Q: A glutamate sits at the end of a helix in our target, a phage protein, between a hydrophobic patch and an acidic loop. How does the starting minibinder approach it?

Target: MAKLKRNIIQLVEDPKANEIKLQTYLTPHFISFEIVYEAMDLIDDIEDENSTMKPREIADRLMDMVVKIYDNQFAVKDLKERMHAPDGMNALREQVVFITQGQQTEETRNFIQNMK

Starting binder: GPGRYTEEQADRDRARLARLAREAGYPAEERFNVLQEFLSYALSPDPAERDRRIRQTFREVRERLERRRAA

The predicted pose of the binder on its target:
């Protein structure tokens, strides 16, 4: 049986807490090809030299895509408030790369390895 | 001053970078990576780091384009 690839994202559990703890979310066991099409459309829009796409608009669309990839286990508000800076935009990018290219993050590989 | 970088300028830089990366022969996945790195820099709250990183990104793409044209 082929092993389905999964990815993770980590959000700060409570940004106001004295001790910072991370909540780990995994992509669902199955991600529909419809979501891949949506991610590819977003990439096409970002690369379209004839379109107008401002940075904050791109960030919002990326966050919407990541919420869909993770099957609404969290909302955009969670990404805006609980994503660990300074790597927030890179973390969003890595999720889109995962869904379109199958490339897992190092954090995901380590997390899965430690589950064994 | 040197701290100004409007959303309109960022959109123009995005479009220019997308064109340059295609001309430089970047494969699709690398073009997306380059544009996403640009986005993270464009949204940086530190103007000096933003400007430095964006210049570096364009320099790297232009250098690849020059190498491709020389080959």
């Amino acid at each position: 049986m082929a092993k389905l690839k999964r990815n993770i994202i980590q959000l700060v559990e409570d940004p106001k807490a004295n001790e910072i703890k991370l909540q780990t979310y995994l992509t669902p066991h199955f991600i529909s090809f419809e979501i891949v099409y949506e991610a590819m459309d977003l990439i096409d829009d970002i690369e379209d030299e004839n379109s107008t796409m401002k940075p904050r608009e791109i960030a919002d669309r990326l966050m919407d895509m990541v919420v869909k990839i993770y099957d609404n286990q969290f909302a955009v508000k969670d990404l805006k408030e609980r994503m660990h800076a300074p790597d927030g935009m890179n973390a969003l990018r890595e999720q889109v790369v995962f869904i379109t290219q199958g490339q897992q993050t190092e954090e995901t590989r380590n997390f899965i390895q430690n589950m064994k | 001053g040197p701290g100004r970088y409007t959303e309109e300028q960022a959109d123009r830089d995005r479009a220019r970078l997308a064109r340059l990366a295609r001309e430089a022969g970047y494969p699709a996945e690398e073009r997306f990576n380059v544009l996403q790195e640009f986005l993270s820099y464009a949204l940086s709250p530190d103007p000096a780091e933003r400007d430095r990183r964006i210049r570096q990104t364009f320099r790297e793409v232009r250098e690849r384009l020059e190498r491709r044209r020389a080959a």

A: That is the target's E47, which forms salt bridges with the binder's R22 and R31. Binder helix 1 runs along the target loop from D48 to K54, while helix 2 covers the target's I43, I46, P55, I58, M89 and R93. Every structure and outcome here is computed; none is measured.

Q: Each variant is compared with the best design so far, the incumbent, and all edits are to the binder. What is the predicted consequence of Q36V?

A: Greatly enhanced binding is predicted. On helix 2, glutamine touches the target's R93; valine keeps that contact and adds the target's M89, although binder L39 loses it. A compact nonpolar group probably suits this methionine better than a polar amide. Q36V is carried forward.

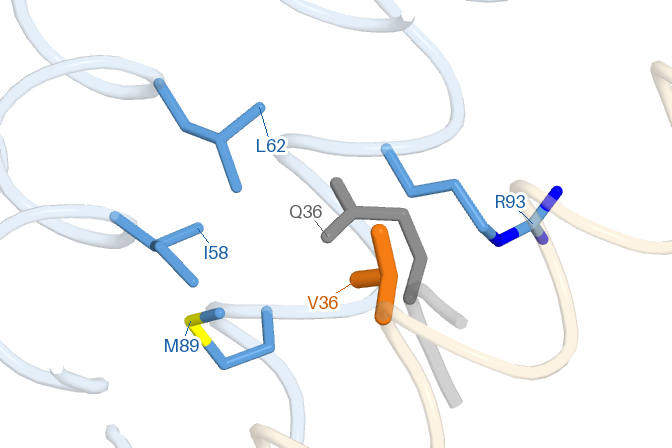
Q36V near target I58, L62, M89 and R93, with the old side chain gray, the new one orange and target residues blue. Dashes in these pictures mark polar contacts in a single prediction; the discussion ignores those that don't recur across predictions.

Q: Is D11V expected to hold onto the target as well as the incumbent?

A: Yes, and better, by prediction. This helix 1 aspartate touches target T52 and M53 and hydrogen-bonds to the M53 backbone. Valine instead packs against T52 and K54. Other polar contacts go too, including binder E8's salt bridge to target K54, so shedding a negative charge beside an acidic loop may outweigh them. D11V stays.

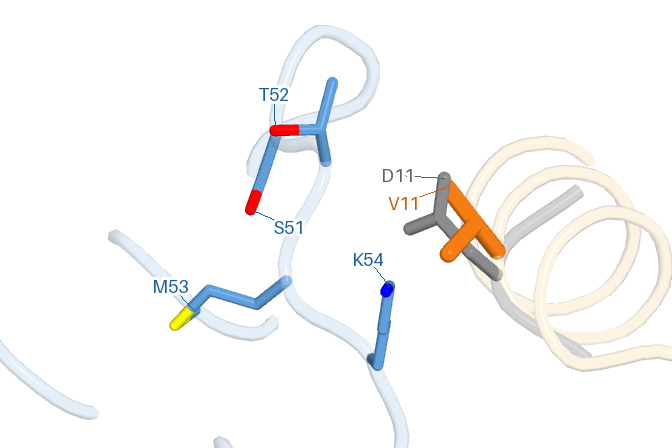
D11V beside target S51, T52, M53 and K54.

Q: Is R22I/V36F predicted to bind more weakly or more strongly?

A: Much more weakly, the prediction says. On helix 1, R22 hydrogen-bonds to the backbone of target E47 and pairs with E49; isoleucine makes no lasting contact. F36 reaches target L62, but binder F32 loses target V97. Lost polar bonds or crowding could each be responsible. Neither edit is kept.

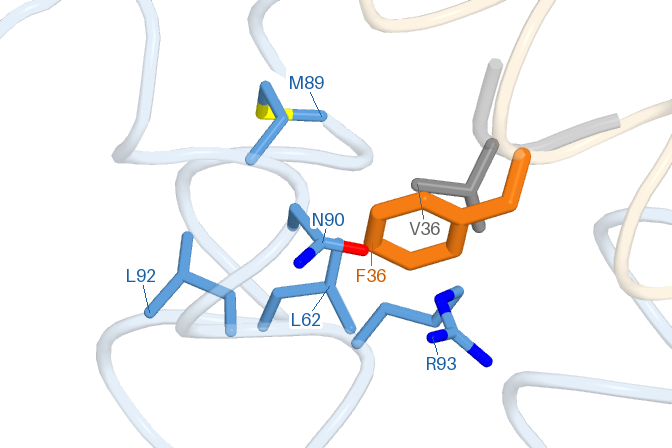
V36F among target L62, M89, N90, L92 and R93.

Q: How does E66A alter the interaction?

A: It leaves the predicted interaction essentially unaltered. Position 66 is on helix 3, where neither side chain steadily touches the target. The incumbent stands.

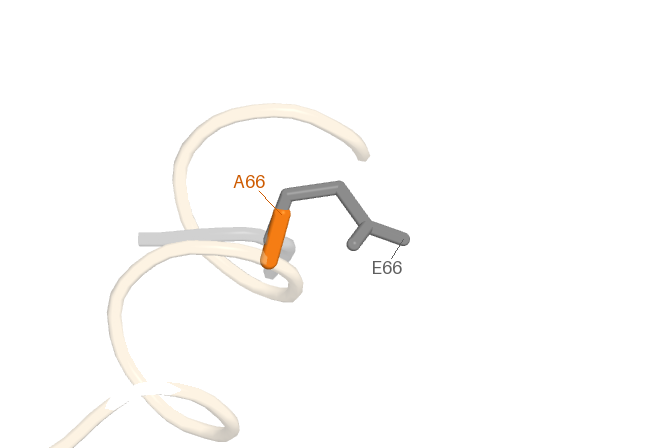
E66A, with no target residue near enough to draw.

Q: Tell me plainly whether R14M/R22S helps or harms.

A: It harms predicted binding severely. From helix 1, R14 hydrogen-bonds to the backbone of target I46, D48 and S51. Methionine cannot do that, and serine lacks the reach and charge of R22. The variant has no reliable modelled placement, so its contacts are unknown and the blame cannot be divided. It is dropped.

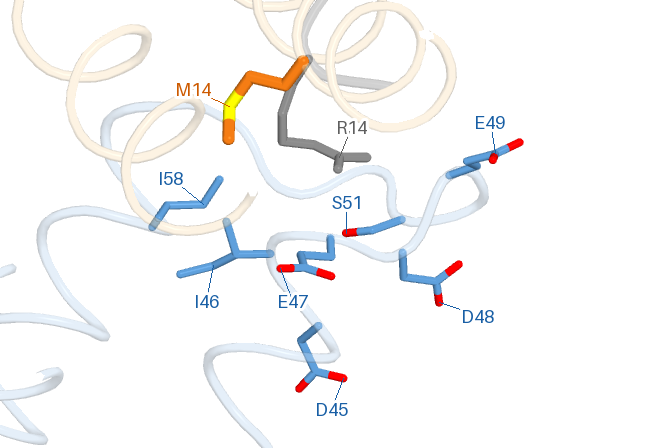
R14M, overlaid on the earlier design's pose, near target D45 to E49, S51 and I58.

Q: What is the effect of R19K/R22K?

A: Neutral, by prediction. Lysine 19, on helix 1, rests against target E49 as arginine does. Lysine 22 only grazes E49, giving up the salt bridge and backbone bond. Positive charge near this acidic stretch may therefore matter more than the exact bonds. The arginines remain.

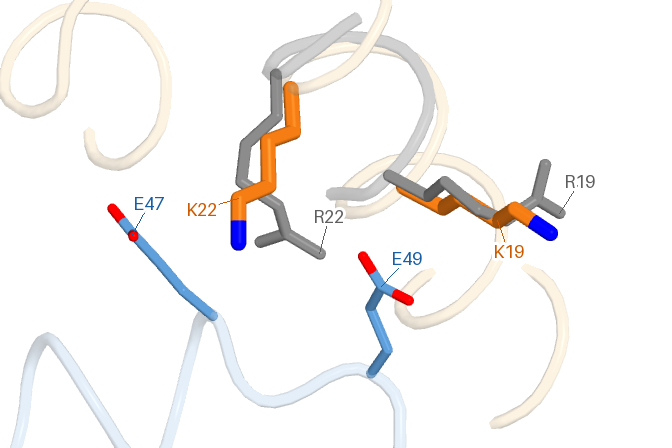
R19K and R22K facing target E47 and E49.

Q: Summarise what N33A/L39V means for binding.

A: Enhanced binding is predicted. On helix 2, alanine gives up N33's hydrogen bond to target R93 but still touches it. Valine keeps L39's contacts with target P55 and I58 and adds M89. Binder V36 now reaches target L62 and binder A42 meets target P55, though binder L43 leaves M89. Smaller side chains may let the helix settle closer, but neither edit can be credited alone. Both join the incumbent.

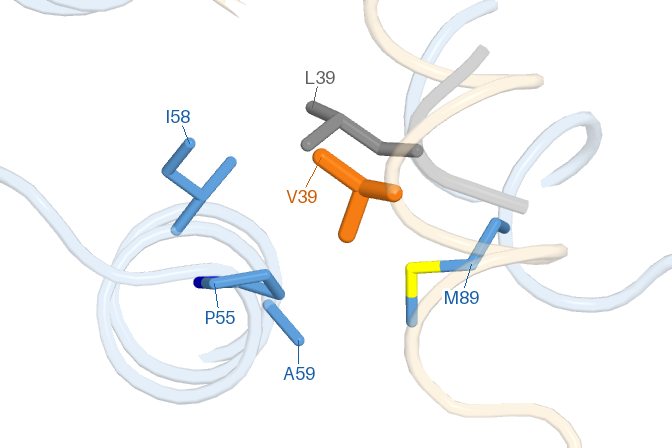
L39V against target P55, I58, A59 and M89.

Q: Does A18D/F32W keep its modelled grip on the target?

A: No, it is expected to hold far less well. A18, on helix 1, lies against target E47, so aspartate brings like charges together. On helix 2, tryptophan keeps most of F32's contacts but trades target V97 for L62. Binder A15, R19 and R22 also lose contacts with target E49. Repulsion is a plausible cause, though the larger ring may contribute. The pair is discarded.

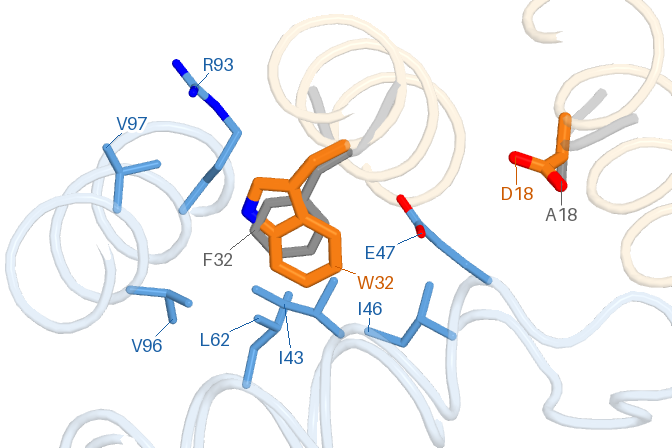
A18D and F32W with target I43, I46, E47, L62, R93, V96 and V97.

Q: Is the predicted binding of L43I weaker or stronger than the incumbent's?

A: Probably neither; the predictions are roughly equal. Both side chains extend from helix 2 onto target P55 and R56, and their similar size and hydrophobicity presumably make them interchangeable. Leucine stays.

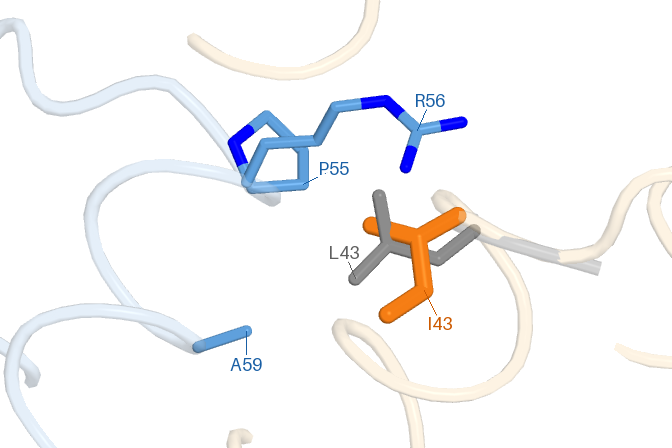
L43I next to target P55, R56 and A59.

Q: State how E29D changes the interaction.

A: The modelled interaction is about the same. E29, on helix 2, only brushes target R93, V97 and Q101, and the shorter aspartate has no stable contact. There seems little to lose here, and E29 is retained.

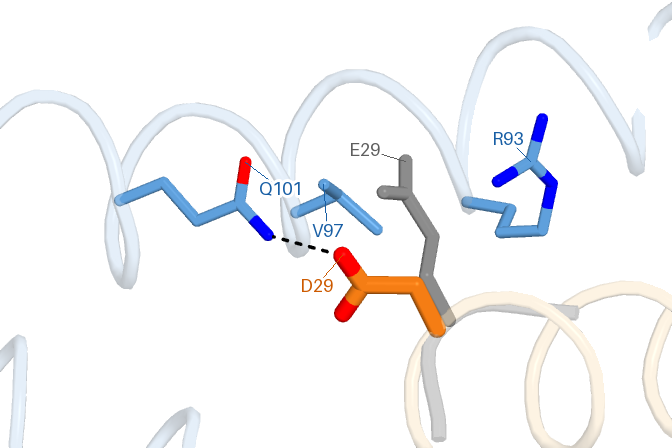
E29D near target R93, V97 and Q101.

Q: Does R19Y/F32L help or harm?

A: Neither, really, in the prediction. Tyrosine leans on target E49 as R19 does, suggesting that this position can do without a charge. Leucine keeps target I43, I46 and R93 while losing V96 and V97, so the full reach of F32 may be dispensable, unless the edits offset each other. The incumbent is unchanged.

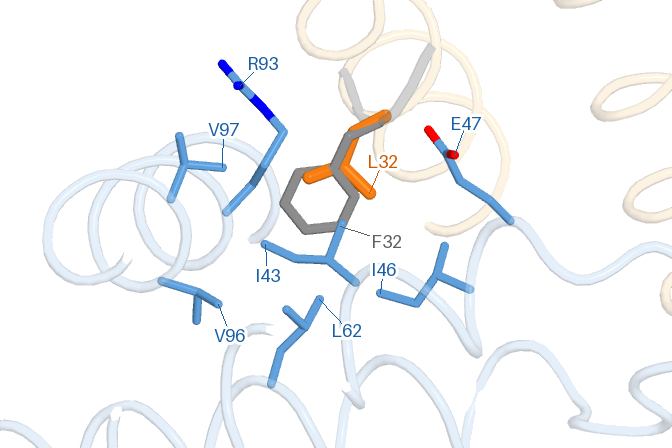
F32L amid target I43, I46, E47, L62, R93, V96 and V97.

Q: What does E7W/L43E do?

A: Its predicted effect is negative. On helix 1, tryptophan still touches target K54 but loses E7's salt bridge, and binder V11 also loses K54. Glutamate 43 still meets target P55 and R56, but forms no salt bridge with that arginine. A charge against proline may be costly, as may the bulky tryptophan. Neither is adopted.

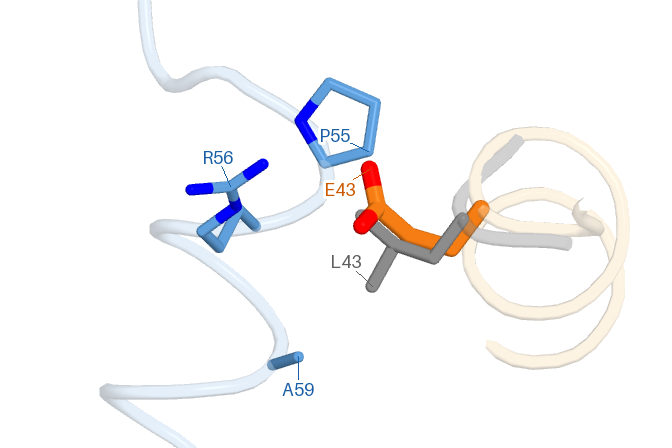
L43E beside target P55, R56 and A59.

Q: What is the binding consequence of R19M/R22M?

A: Sharply reduced binding is predicted, with no trustworthy arrangement of the complex. Both positive charges facing target E47 and E49 are removed. Since position 19 tolerates uncharged tyrosine in another variant, suspicion falls on position 22, though it is not isolated. The incumbent stands.

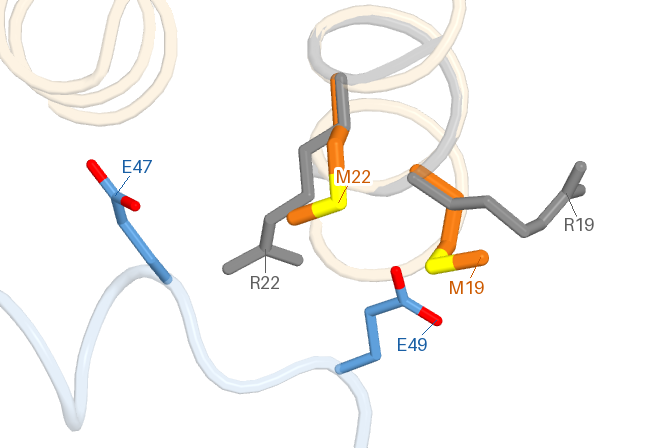
R19M and R22M, overlaid on the earlier design's pose, near target E47 and E49.

Q: Is L43Y expected to hold on as well as the incumbent?

A: No, its predicted hold is far weaker. Tyrosine keeps target R56 but loses P55, which leucine and isoleucine both cover. The ring probably fits this spot poorly, so leucine remains.

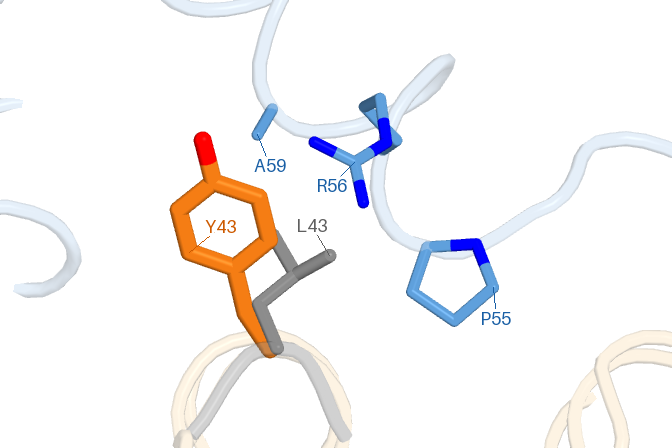
L43Y alongside target P55, R56 and A59.

Q: Would V39W be predicted to bind more weakly or more strongly?

A: Much more weakly, according to the prediction. Tryptophan keeps target P55 and I58 but exchanges M89 for K54, and binder V36 loses target L62. Its bulk may push helix 2 away from the hydrophobic patch. Valine stays.

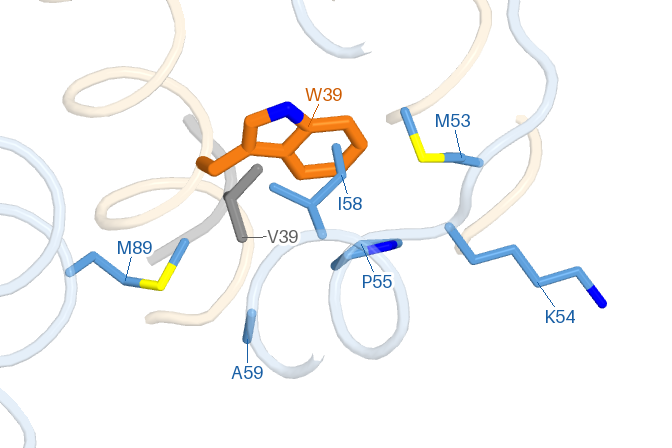
V39W among target M53, K54, P55, I58, A59 and M89.

Q: How does E7D affect the interaction?

A: It is computed to be about unaltered. Aspartate still touches target K54 but loses the salt bridge, which suggests that the pairing contributes little. E7 is kept.

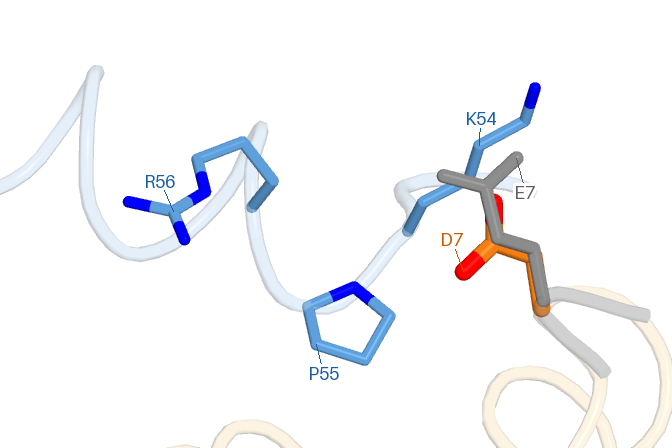
E7D near target K54, P55 and R56.

Q: Plainly, does R14E help or harm?

A: It harms predicted binding. Glutamate touches target I58 but loses arginine's hydrogen bonds to the backbone of I46, D48 and S51. It cannot donate to backbone carbonyls, and its charge probably disagrees with the acidic loop. R14 stays.

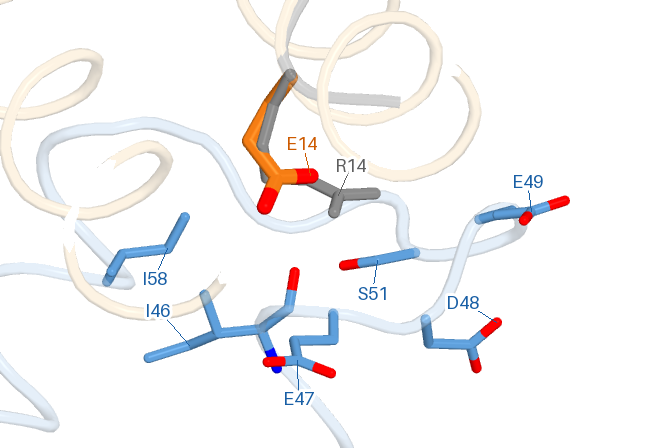
R14E with target I46, E47, D48, E49, S51 and I58.

Q: And the effect of E7N?

A: Neutral, by prediction. Uncharged asparagine touches target K54 without a salt bridge, again implying that the charge is optional. The incumbent remains.

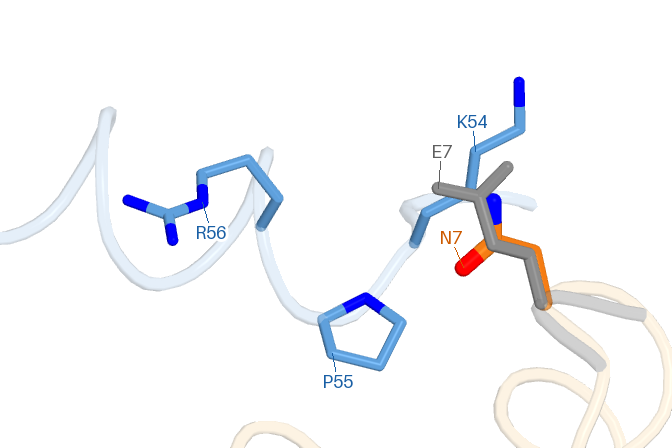
E7N beside target K54, P55 and R56.

Q: Which design is best overall?

A: The one carrying D11V/N33A/Q36V/L39V. It is predicted to bind far better than the start, with a confidently modelled interface.

Final binder: GPGRYTEEQAVRDRARLARLAREAGYPAEERFAVLVEFVSYALSPDPAERDRRIRQTFREVRERLERRRAA

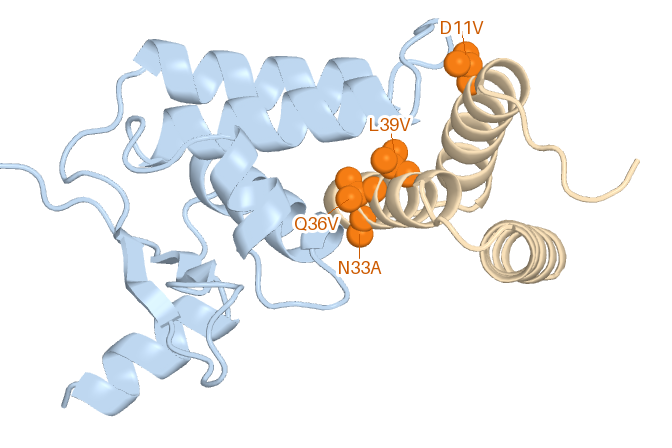
The final complex, with the target pale blue, the binder pale orange and side chains that differ from the start as orange spheres.

Q: What does this target want from a binder?

A: The predictions favor compact hydrophobic side chains on helix 2: valines at binder positions 36 and 39 against target L62, M89, P55 and I58, alanine at 33, and leucine or isoleucine at 43. Position 32 covers target I43 and I46 with phenylalanine, and seems to accept leucine.

On helix 1, they favor valine at 11, arginine at 14 to bond with the target's backbone, and a positive charge at 22 near target E47 and E49. Binder R31 and L35 also meet E47, but are never varied. Positions 7, 19, 29 and 66 tolerate some change.

They disfavor large aromatics at binder positions 39 and 43 and glutamate at 14. On the weaker evidence of paired edits, also avoid phenylalanine at 36, tryptophan at 7 or 32, an acid at 18 or 43, and an uncharged residue at 22.